# Reading a nanobody interface on ribosome-binding factor A

The target is ribosome-binding factor A from Myxococcota, a bacterial protein that helps the small ribosomal subunit mature. The site spans helices, strands and loops on its surface, and the binder is a 122-residue nanobody. All structures and binding effects here come from computation, with none measured in a laboratory.

Target sequence: MSEGRRARRVAELLRMHVTQLIARELGDPSLDALVITTVDVPDDLSIARIGVRLMVGDDDDKARKRSLRSLHRASGRLRRMLAPRLELRRVPELSFSYDTGHDAERRVEELLEEIHAESPED

Starting nanobody: QVQLQESGGGLVQAGGSLRLSCAASGTIISTNAMGWYRQAPGKERELVAGILVFGGTGYADSVKGRFTISRDNAKNTVYLQMNSLKPEDTAVYYCAVPDDPYYLYEGSKLYWGQGTQVTVSS

Structure prediction before any mutation:
């Protein structure tokens, strides 16, 4: 109970602070339109799985990849800036992924593409 | 209650400019994301410009470079400056604010204005 409450509190703080840091500290135009849709933090606080999407509904793979590259490049800097805001000795690793799943059908199509790319015998 | 009132629409010739305004009450624009959507006859309503709670902006590809979203926190008003207008920009334009101040995406609960008509003649 208390571990789940701590993880949820960290997830809520991450959503707010990462949003603010992207907007005010990174200075990267590829991230200006980015919205954080989900933050999932396990009870051991080892990792924060952060779902993102561009607020405009275009399905442009180039824009998606550009934003994720920028976040991955900035992840170390983001963690350093998050440490004093979260008051944690060790900030979770940040794992960003693009949130494409509004429909189950879209998620199934994405999984099938990943499976075929990794395992051609299927 | 959240109320949004758009103004500034009208008839304009191709190549012209218009500035739309969205005055808000019942919410504070400086602490909330805001978006401009448009809907042409027979088409889906689409997000064309958004401004996030900490100032990041995003635009649909069809309007990027021509439209600029901004806000005046003292007047609790969001603007859409539309330059180089094309007949394809003809639509009813709506401003919207999400229920969650950090989320401006499809699937959020949105509060809508009544809309303002923009007609671009060739």
């Amino acid at each position: 109970m208390s571990e789940g409450r701590r993880a949820r509190r960290v997830a809520e703080l991450l959503r707010m602070h990462v949003t603010q840091l992207i907007a005010r500290e990174l200075g990267d135009p590829s991230l200006d339109a980015l919205v954080i849709t989900t933050v999932d933090v396990p009870d051991d606080l080892s990792i924060a799985r952060i779902g993102v999407r561009l607020m405009v509904g275009d399905d442009d793979d180039k824009a998606r990849k550009r934003s994720l590259r920028s976040l991955h490049r900035a992840s170390g800097r983001l963690r350093r800036m998050l440490a004093p805001r979260l008051e944690l000795r060790r900030v979770p690793e940040l794992s960003f992924s693009y949130d494409t799943g509004h429909d189950a059908e879209r998620r199934v199509e994405e999984l099938l593409e990943e499976i075929h790319a990794e395992s051609p015998e299927d | 209650q959240v109320q949004l009132q758009e103004s500034g629409g009208g008839l304009v010739q191709a190549g012209g400019s218009l500035r739309l305004s969205c005055a808000a009450s019942g919410t504070i624009i400086s602490t909330n994301a805001m978006g401009w959507y448009r809907q042409a006859p027979g088409k889906e309503r689409e997000l064309v410009a958004g401004i996030l709670v900490f100032g990041g902006t995003g635009y649909a590809d069809s309007v990027k470079g021509r439209f600029t979203i901004s806000r005046d926190n003292a007047k609790n008003t969001v603007y859409l400056q539309m330059n180089s207008l094309k007949p394809e920009d003809t639509a009813v334009y709506y401003c919207a604010v999400p229920d969650d101040p950090y989320y401006l995406y499809e699937g959020s609960k949105l509060y809508w204005g009544q809309g303002t008509q923009v007609t671009v003649s060739s």

Numbering runs sequentially along each chain, without an antibody numbering scheme. Initially, the binder's CDR2 loop meets the target's T19, Q20, R24, D32, V35 and M55. Its CDR3 reaches the target's R15, M16, T37, R53, M55 and H102, while framework residue L47 rests against the target's M55 and V56. Each trial makes replacements in the parent sequence, the best design so far, and is compared with it.

## Trial 1: G56K and E106P

Q: Is the predicted effect of G56K with E106P on affinity positive, negative, or null?

A: Positive. In CDR2, G56 only grazes the target's D32 and M55, whereas lysine lies against A23 and D32 and forms a salt bridge with the latter. In CDR3, E106 has no steady contact, and proline brushes the target's M55. The new charge pair is an attractive explanation, but this trial cannot divide the credit. Both replacements enter the parent sequence.

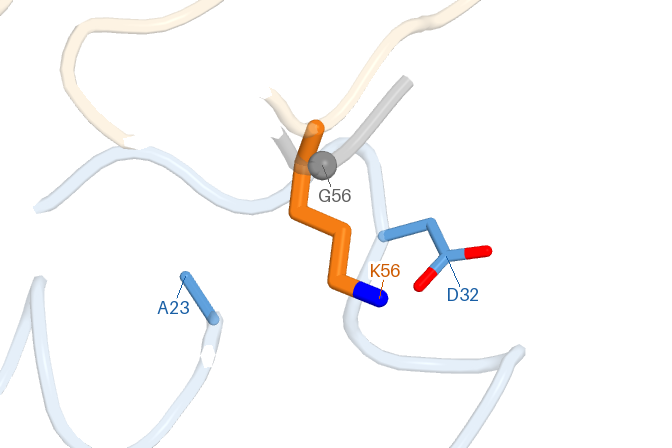
G56K beside the target's A23 and D32, with the old side chain gray, the new one orange and target residues blue. These views use one predicted model apiece and draw its polar contacts as dashes; some don't hold up in repeat predictions, and the text doesn't count them.

## Trial 2: G50S and L104A

Q: Are G50S and L104A together predicted to impair binding?

A: Yes, severely. The parent's G50 in CDR2 lightly touches the target's M55, and L104 in CDR3 nestles against it. The variant has no reliable modelled placement. Serine may crowd a tight spot, or alanine may remove useful hydrophobic surface. Neither is kept.

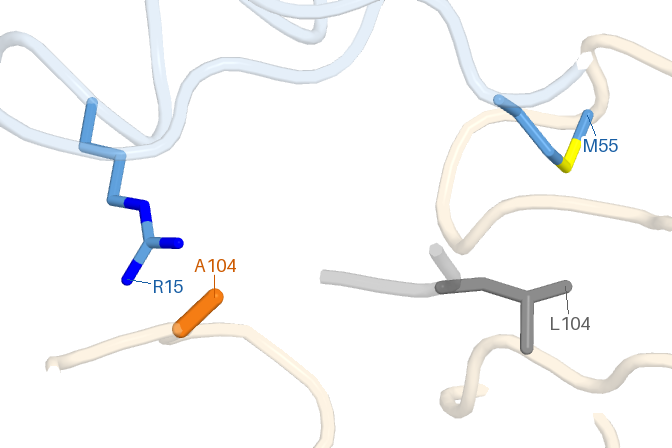
L104A near the target's R15 and M55, with the variant laid onto the earlier pose.

## Trial 3: K56S

Q: Plainly put, does K56S help or harm predicted binding?

A: It harms it. Serine loses the salt bridge to the target's D32 and retains only a faint touch on A23. This single replacement suggests that lysine contributes in its own right, being long enough to lie along the surface and charged to match the aspartate. K56 stays.

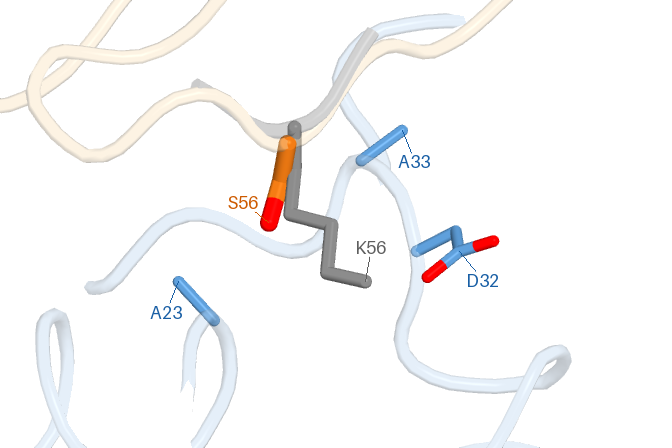
K56S beside the target's A23, D32 and A33.

## Trial 4: D100E

Q: In which direction is D100E expected to shift affinity?

A: Sharply downward. D100 in CDR3 forms a salt bridge with the target's R15, but with glutamate the complex cannot be placed with confidence. The charge is unchanged, so the extra methylene probably misplaces the carboxylate or disturbs the loop. The parent keeps D100.

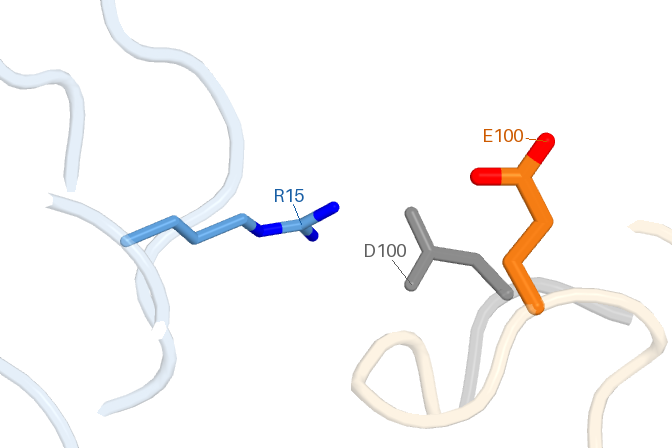
D100E near the target's R15, with the variant laid onto the earlier pose.

## Trial 5: L104F

Q: Is L104F a gain-of-affinity replacement in the model?

A: No, predicted affinity falls steeply. Leucine sits against the target's M55, while the phenylalanine variant finds no dependable binding position. Both side chains are hydrophobic, so shape is the likely problem: a broad, rigid ring may not fit where leucine does. L104 remains.

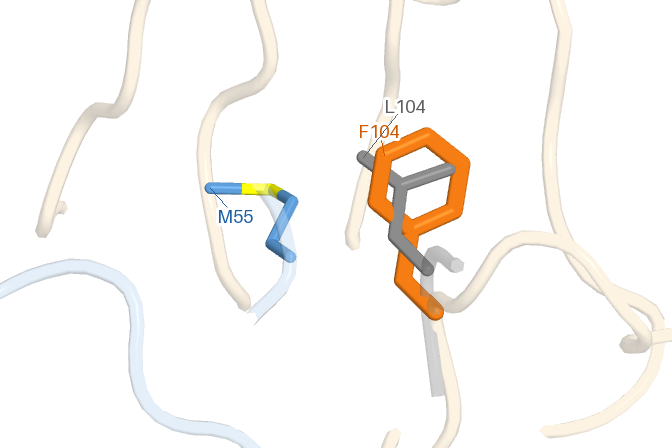
L104F near the target's M55, with the variant laid onto the earlier pose.

## Trial 6: Y103D

Q: Is the computed effect of Y103D on affinity positive, negative, or null?

A: Negative. This CDR3 tyrosine lies across the target's V35, T37 and H102, and aspartate keeps only V35. A carboxylate is costly to shield from water and probably makes a poor partner for the nonpolar parts of valine and threonine. The replacement is dropped.

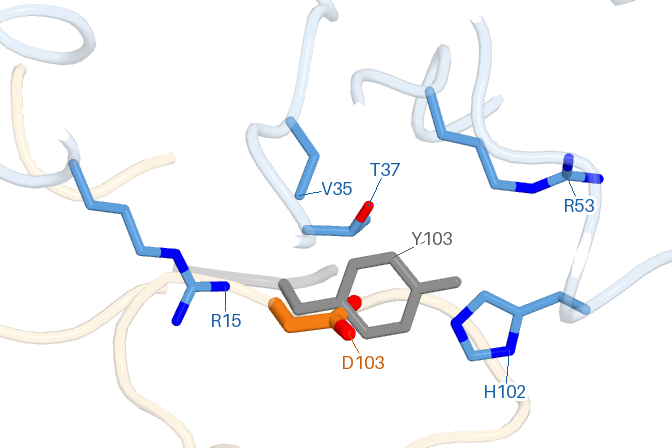
Y103D among the target's R15, V35, T37, R53 and H102.

## Trial 7: L52H and F54Y

Q: Does combining L52H with F54Y impair modelled binding?

A: Yes, greatly. In CDR2, L52 contacts the target's hydrophobic V35 and M55, and F54 leans on the helix carrying T19, Q20 and R24. The variant's position is uncertain. Both replacements add polar atoms to nonpolar side chains, and either could be responsible. The parent is unchanged.

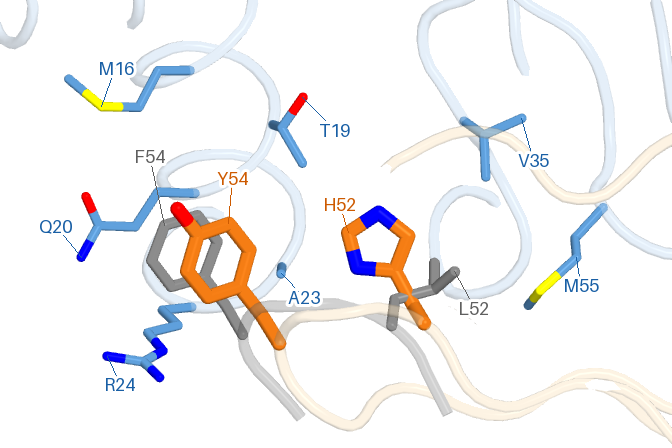
L52H and F54Y near the target's T19, Q20, R24, V35 and M55.

## Trial 8: F54Y and Y105Q

Q: Do F54Y and Y105Q together help or harm predicted binding?

A: They harm it badly. The parent has F54 against the target's helix and Y105, in CDR3, against the target's R53; the variant yields no trustworthy arrangement. Glutamine lacks the flat ring that can lie along an arginine. F54Y now features in two large losses, but never alone, so its added hydroxyl is only a suspect. Both are discarded.

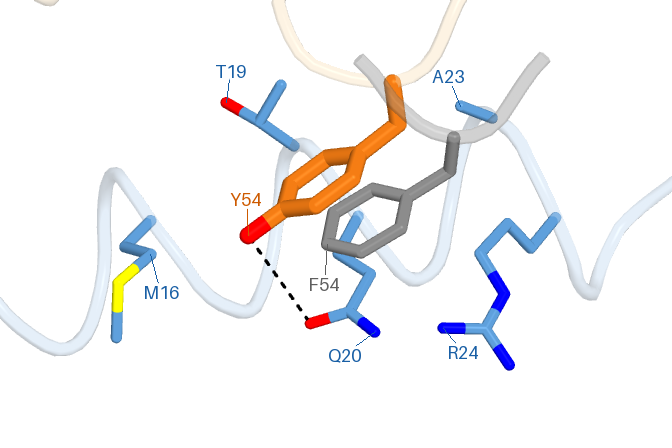
F54Y beside the target's M16, T19, Q20, A23 and R24.

## Trial 9: G107W

Q: Which way does G107W move predicted affinity?

A: Far downward. G107 in CDR3 just brushes the target's R106, and tryptophan leaves the binder without a convincing placement. The bulky ring may clash, or the loop may need a backbone bend that glycine adopts most easily. Glycine stays.

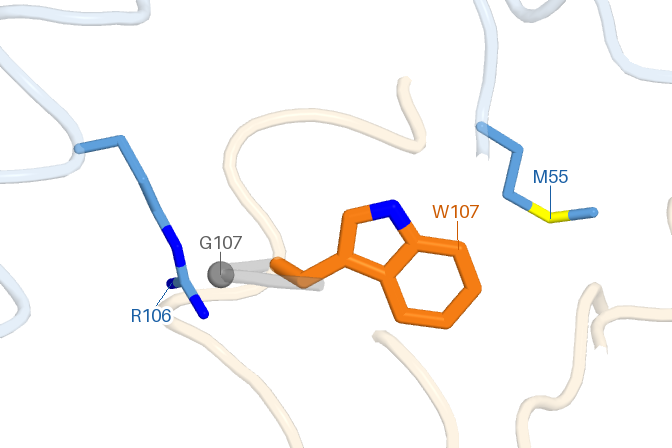
G107W near the target's M55 and R106.

## Trial 10: L104F and Y105L

Q: Do L104F and Y105L together bring a predicted gain in affinity?

A: No, they bring a large loss. The parent's L104 and Y105 meet the target's M55 and R53, respectively, but no reliable complex emerges for the variant. L104F already causes a large drop alone, so we learn only that Y105L does not rescue it. Neither carries forward.

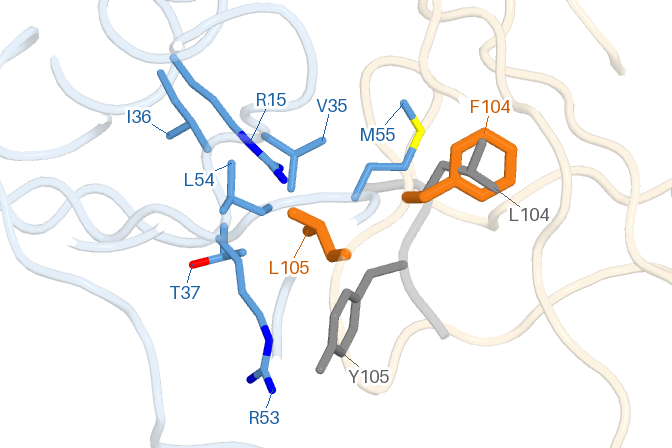
L104F and Y105L near the target's V35, T37, R53 and M55, with the variant laid onto the earlier pose.

## Trial 11: L110N

Q: Is the modelled effect of L110N on affinity positive, negative, or null?

A: Positive. Neither leucine nor asparagine at this CDR3 position makes steady contact with the target, so the contacts do not explain the gain. An indirect effect on loop shape is possible. N110 joins K56 and P106 in the parent sequence.

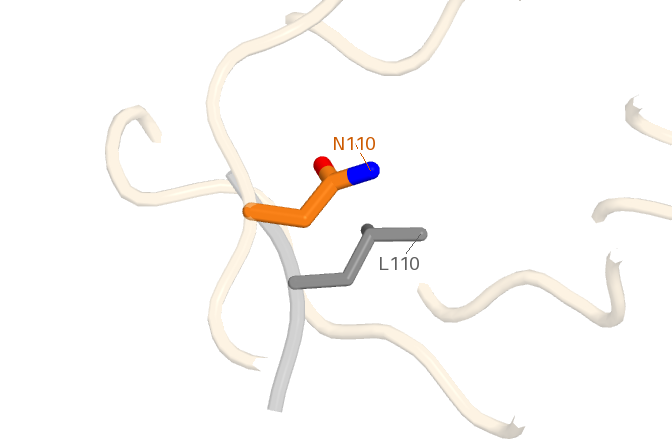
L110N, with no target residue close enough to be drawn.

## Trial 12: S108D

Q: Is S108D expected to impair binding?

A: Yes, predicted binding weakens. This CDR3 position has no steady target contact before or after, yet the binder's Y105 loses its contact with the target's R53. The new charge may shift the loop, affecting a residue some distance away. S108 is retained.

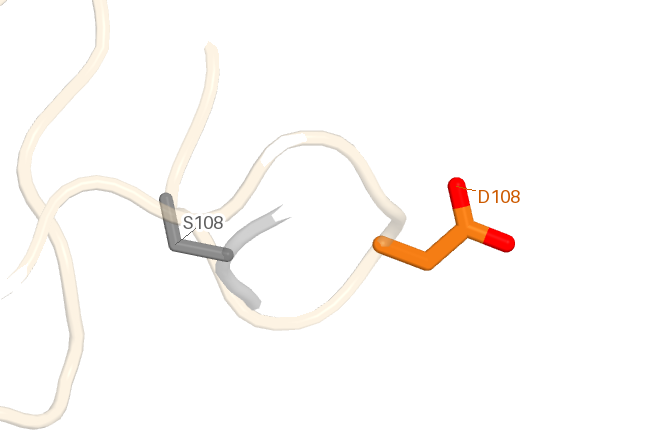
S108D, with the old binder laid onto the new pose and no target residue close enough to be drawn.

## Trial 13: T57Y and G58P

Q: In plain terms, does T57Y with G58P help or harm computed binding?

A: It does great harm. In the parent's CDR2, T57 skims the target's M55, and G58 skims M55 and V56. The variant has no well-defined position. Tyrosine adds bulk, while proline restricts the backbone and removes its amide hydrogen; either could upset this close approach. Both are set aside.

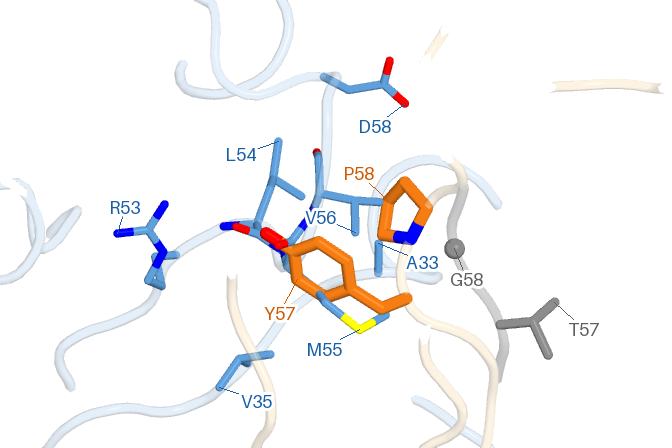
T57Y and G58P near the target's M55, V56 and D58, with the variant laid onto the earlier pose.

## Trial 14: Y59L and L104P

Q: In which direction do Y59L and L104P together shift predicted affinity?

A: Steeply downward. Position 59 in CDR2 glances off the target's V56 with either side chain. Proline at 104 meets the target's V35 instead of M55, and the binder's Y103 gains contact with the target's I36. Losing leucine's fit against M55 may outweigh these new contacts, though Y59L could also contribute. The parent stands.

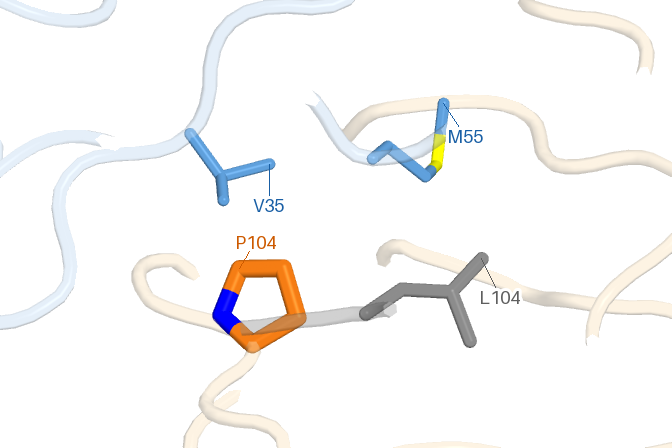
L104P beside the target's V35 and M55.

## Trial 15: Y103V

Q: Is Y103V predicted to be a gain-of-affinity replacement?

A: Yes, and the gain is large. In the current parent, tyrosine contacts the target's V35, T37, R53 and H102, with a hydrogen bond to H102. Valine keeps only V35 and T37, and the binder's L47 also loses the target's V56.

The lost contacts cannot by themselves explain an improvement. Taken with Y103D, the result suggests that a compact, nonpolar side chain suits the V35 and T37 surface, perhaps letting CDR3 settle more comfortably. V103 enters the parent sequence.

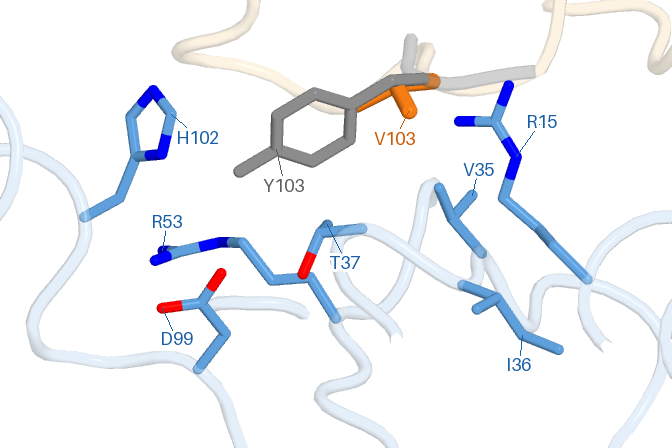
Y103V among the target's V35, I36, T37, R53 and H102.

## Trial 16: D100S

Q: Is the predicted effect of D100S on affinity positive, negative, or null?

A: Negative. Neutral serine gives up the salt bridge with the target's R15 and makes no steady contact in its place. Together with D100E, this suggests that both aspartate's charge and its length matter. D100 stays.

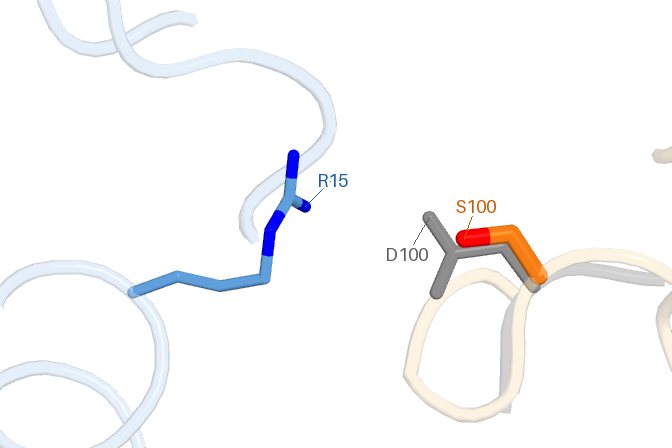
D100S near the target's R15.

## What this target wants

The best design comes from trial 15. It carries G56K, Y103V, E106P and L110N, has a confidently modelled interface, and is predicted to bind far better than the start.

Final nanobody: QVQLQESGGGLVQAGGSLRLSCAASGTIISTNAMGWYRQAPGKERELVAGILVFGKTGYADSVKGRFTISRDNAKNTVYLQMNSLKPEDTAVYYCAVPDDPYVLYPGSKNYWGQGTQVTVSS

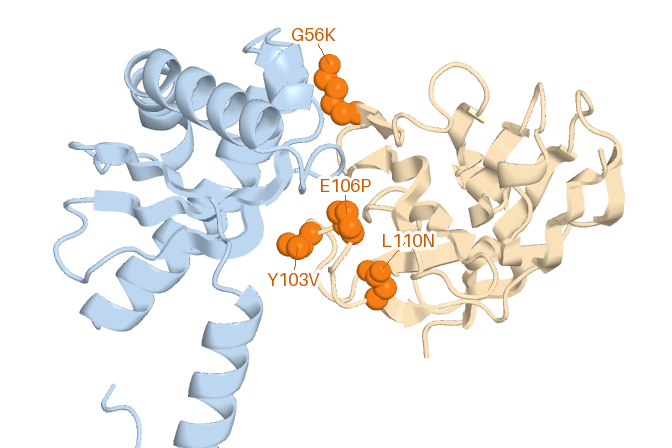
The whole final complex, with the target pale blue, the binder pale orange and side chains that differ from the start as orange spheres.

The predictions favor a hydrophobic center, with the binder's L47, L52 and L104 around the target's M55, and a compact valine at 103 against the target's V35 and T37. They also favor specific charged partners: lysine at 56 for the target's D32, and aspartate at 100 for its R15.

Aromatic residues complete the modelled interface, with F54 on the target's T19, Q20 and R24, Y102 on its R15, M16 and T19, and Y105 on its R53. The binder's P106 rests against the target's D58. None of these positions is tested alone, so their needs are less certain. Away from the interface, asparagine is favored over leucine at 110.

In the binder, the predictions argue against serine at 56, glutamate or serine at 100, aspartate at 103 or 108, phenylalanine at 104 and tryptophan at 107. Replacements at 50, 52, 54, 57, 58, 59 and 105 lose only in pairs and call for caution. Overall, they favor side chains of fitting size and chemistry over simply adding contacts.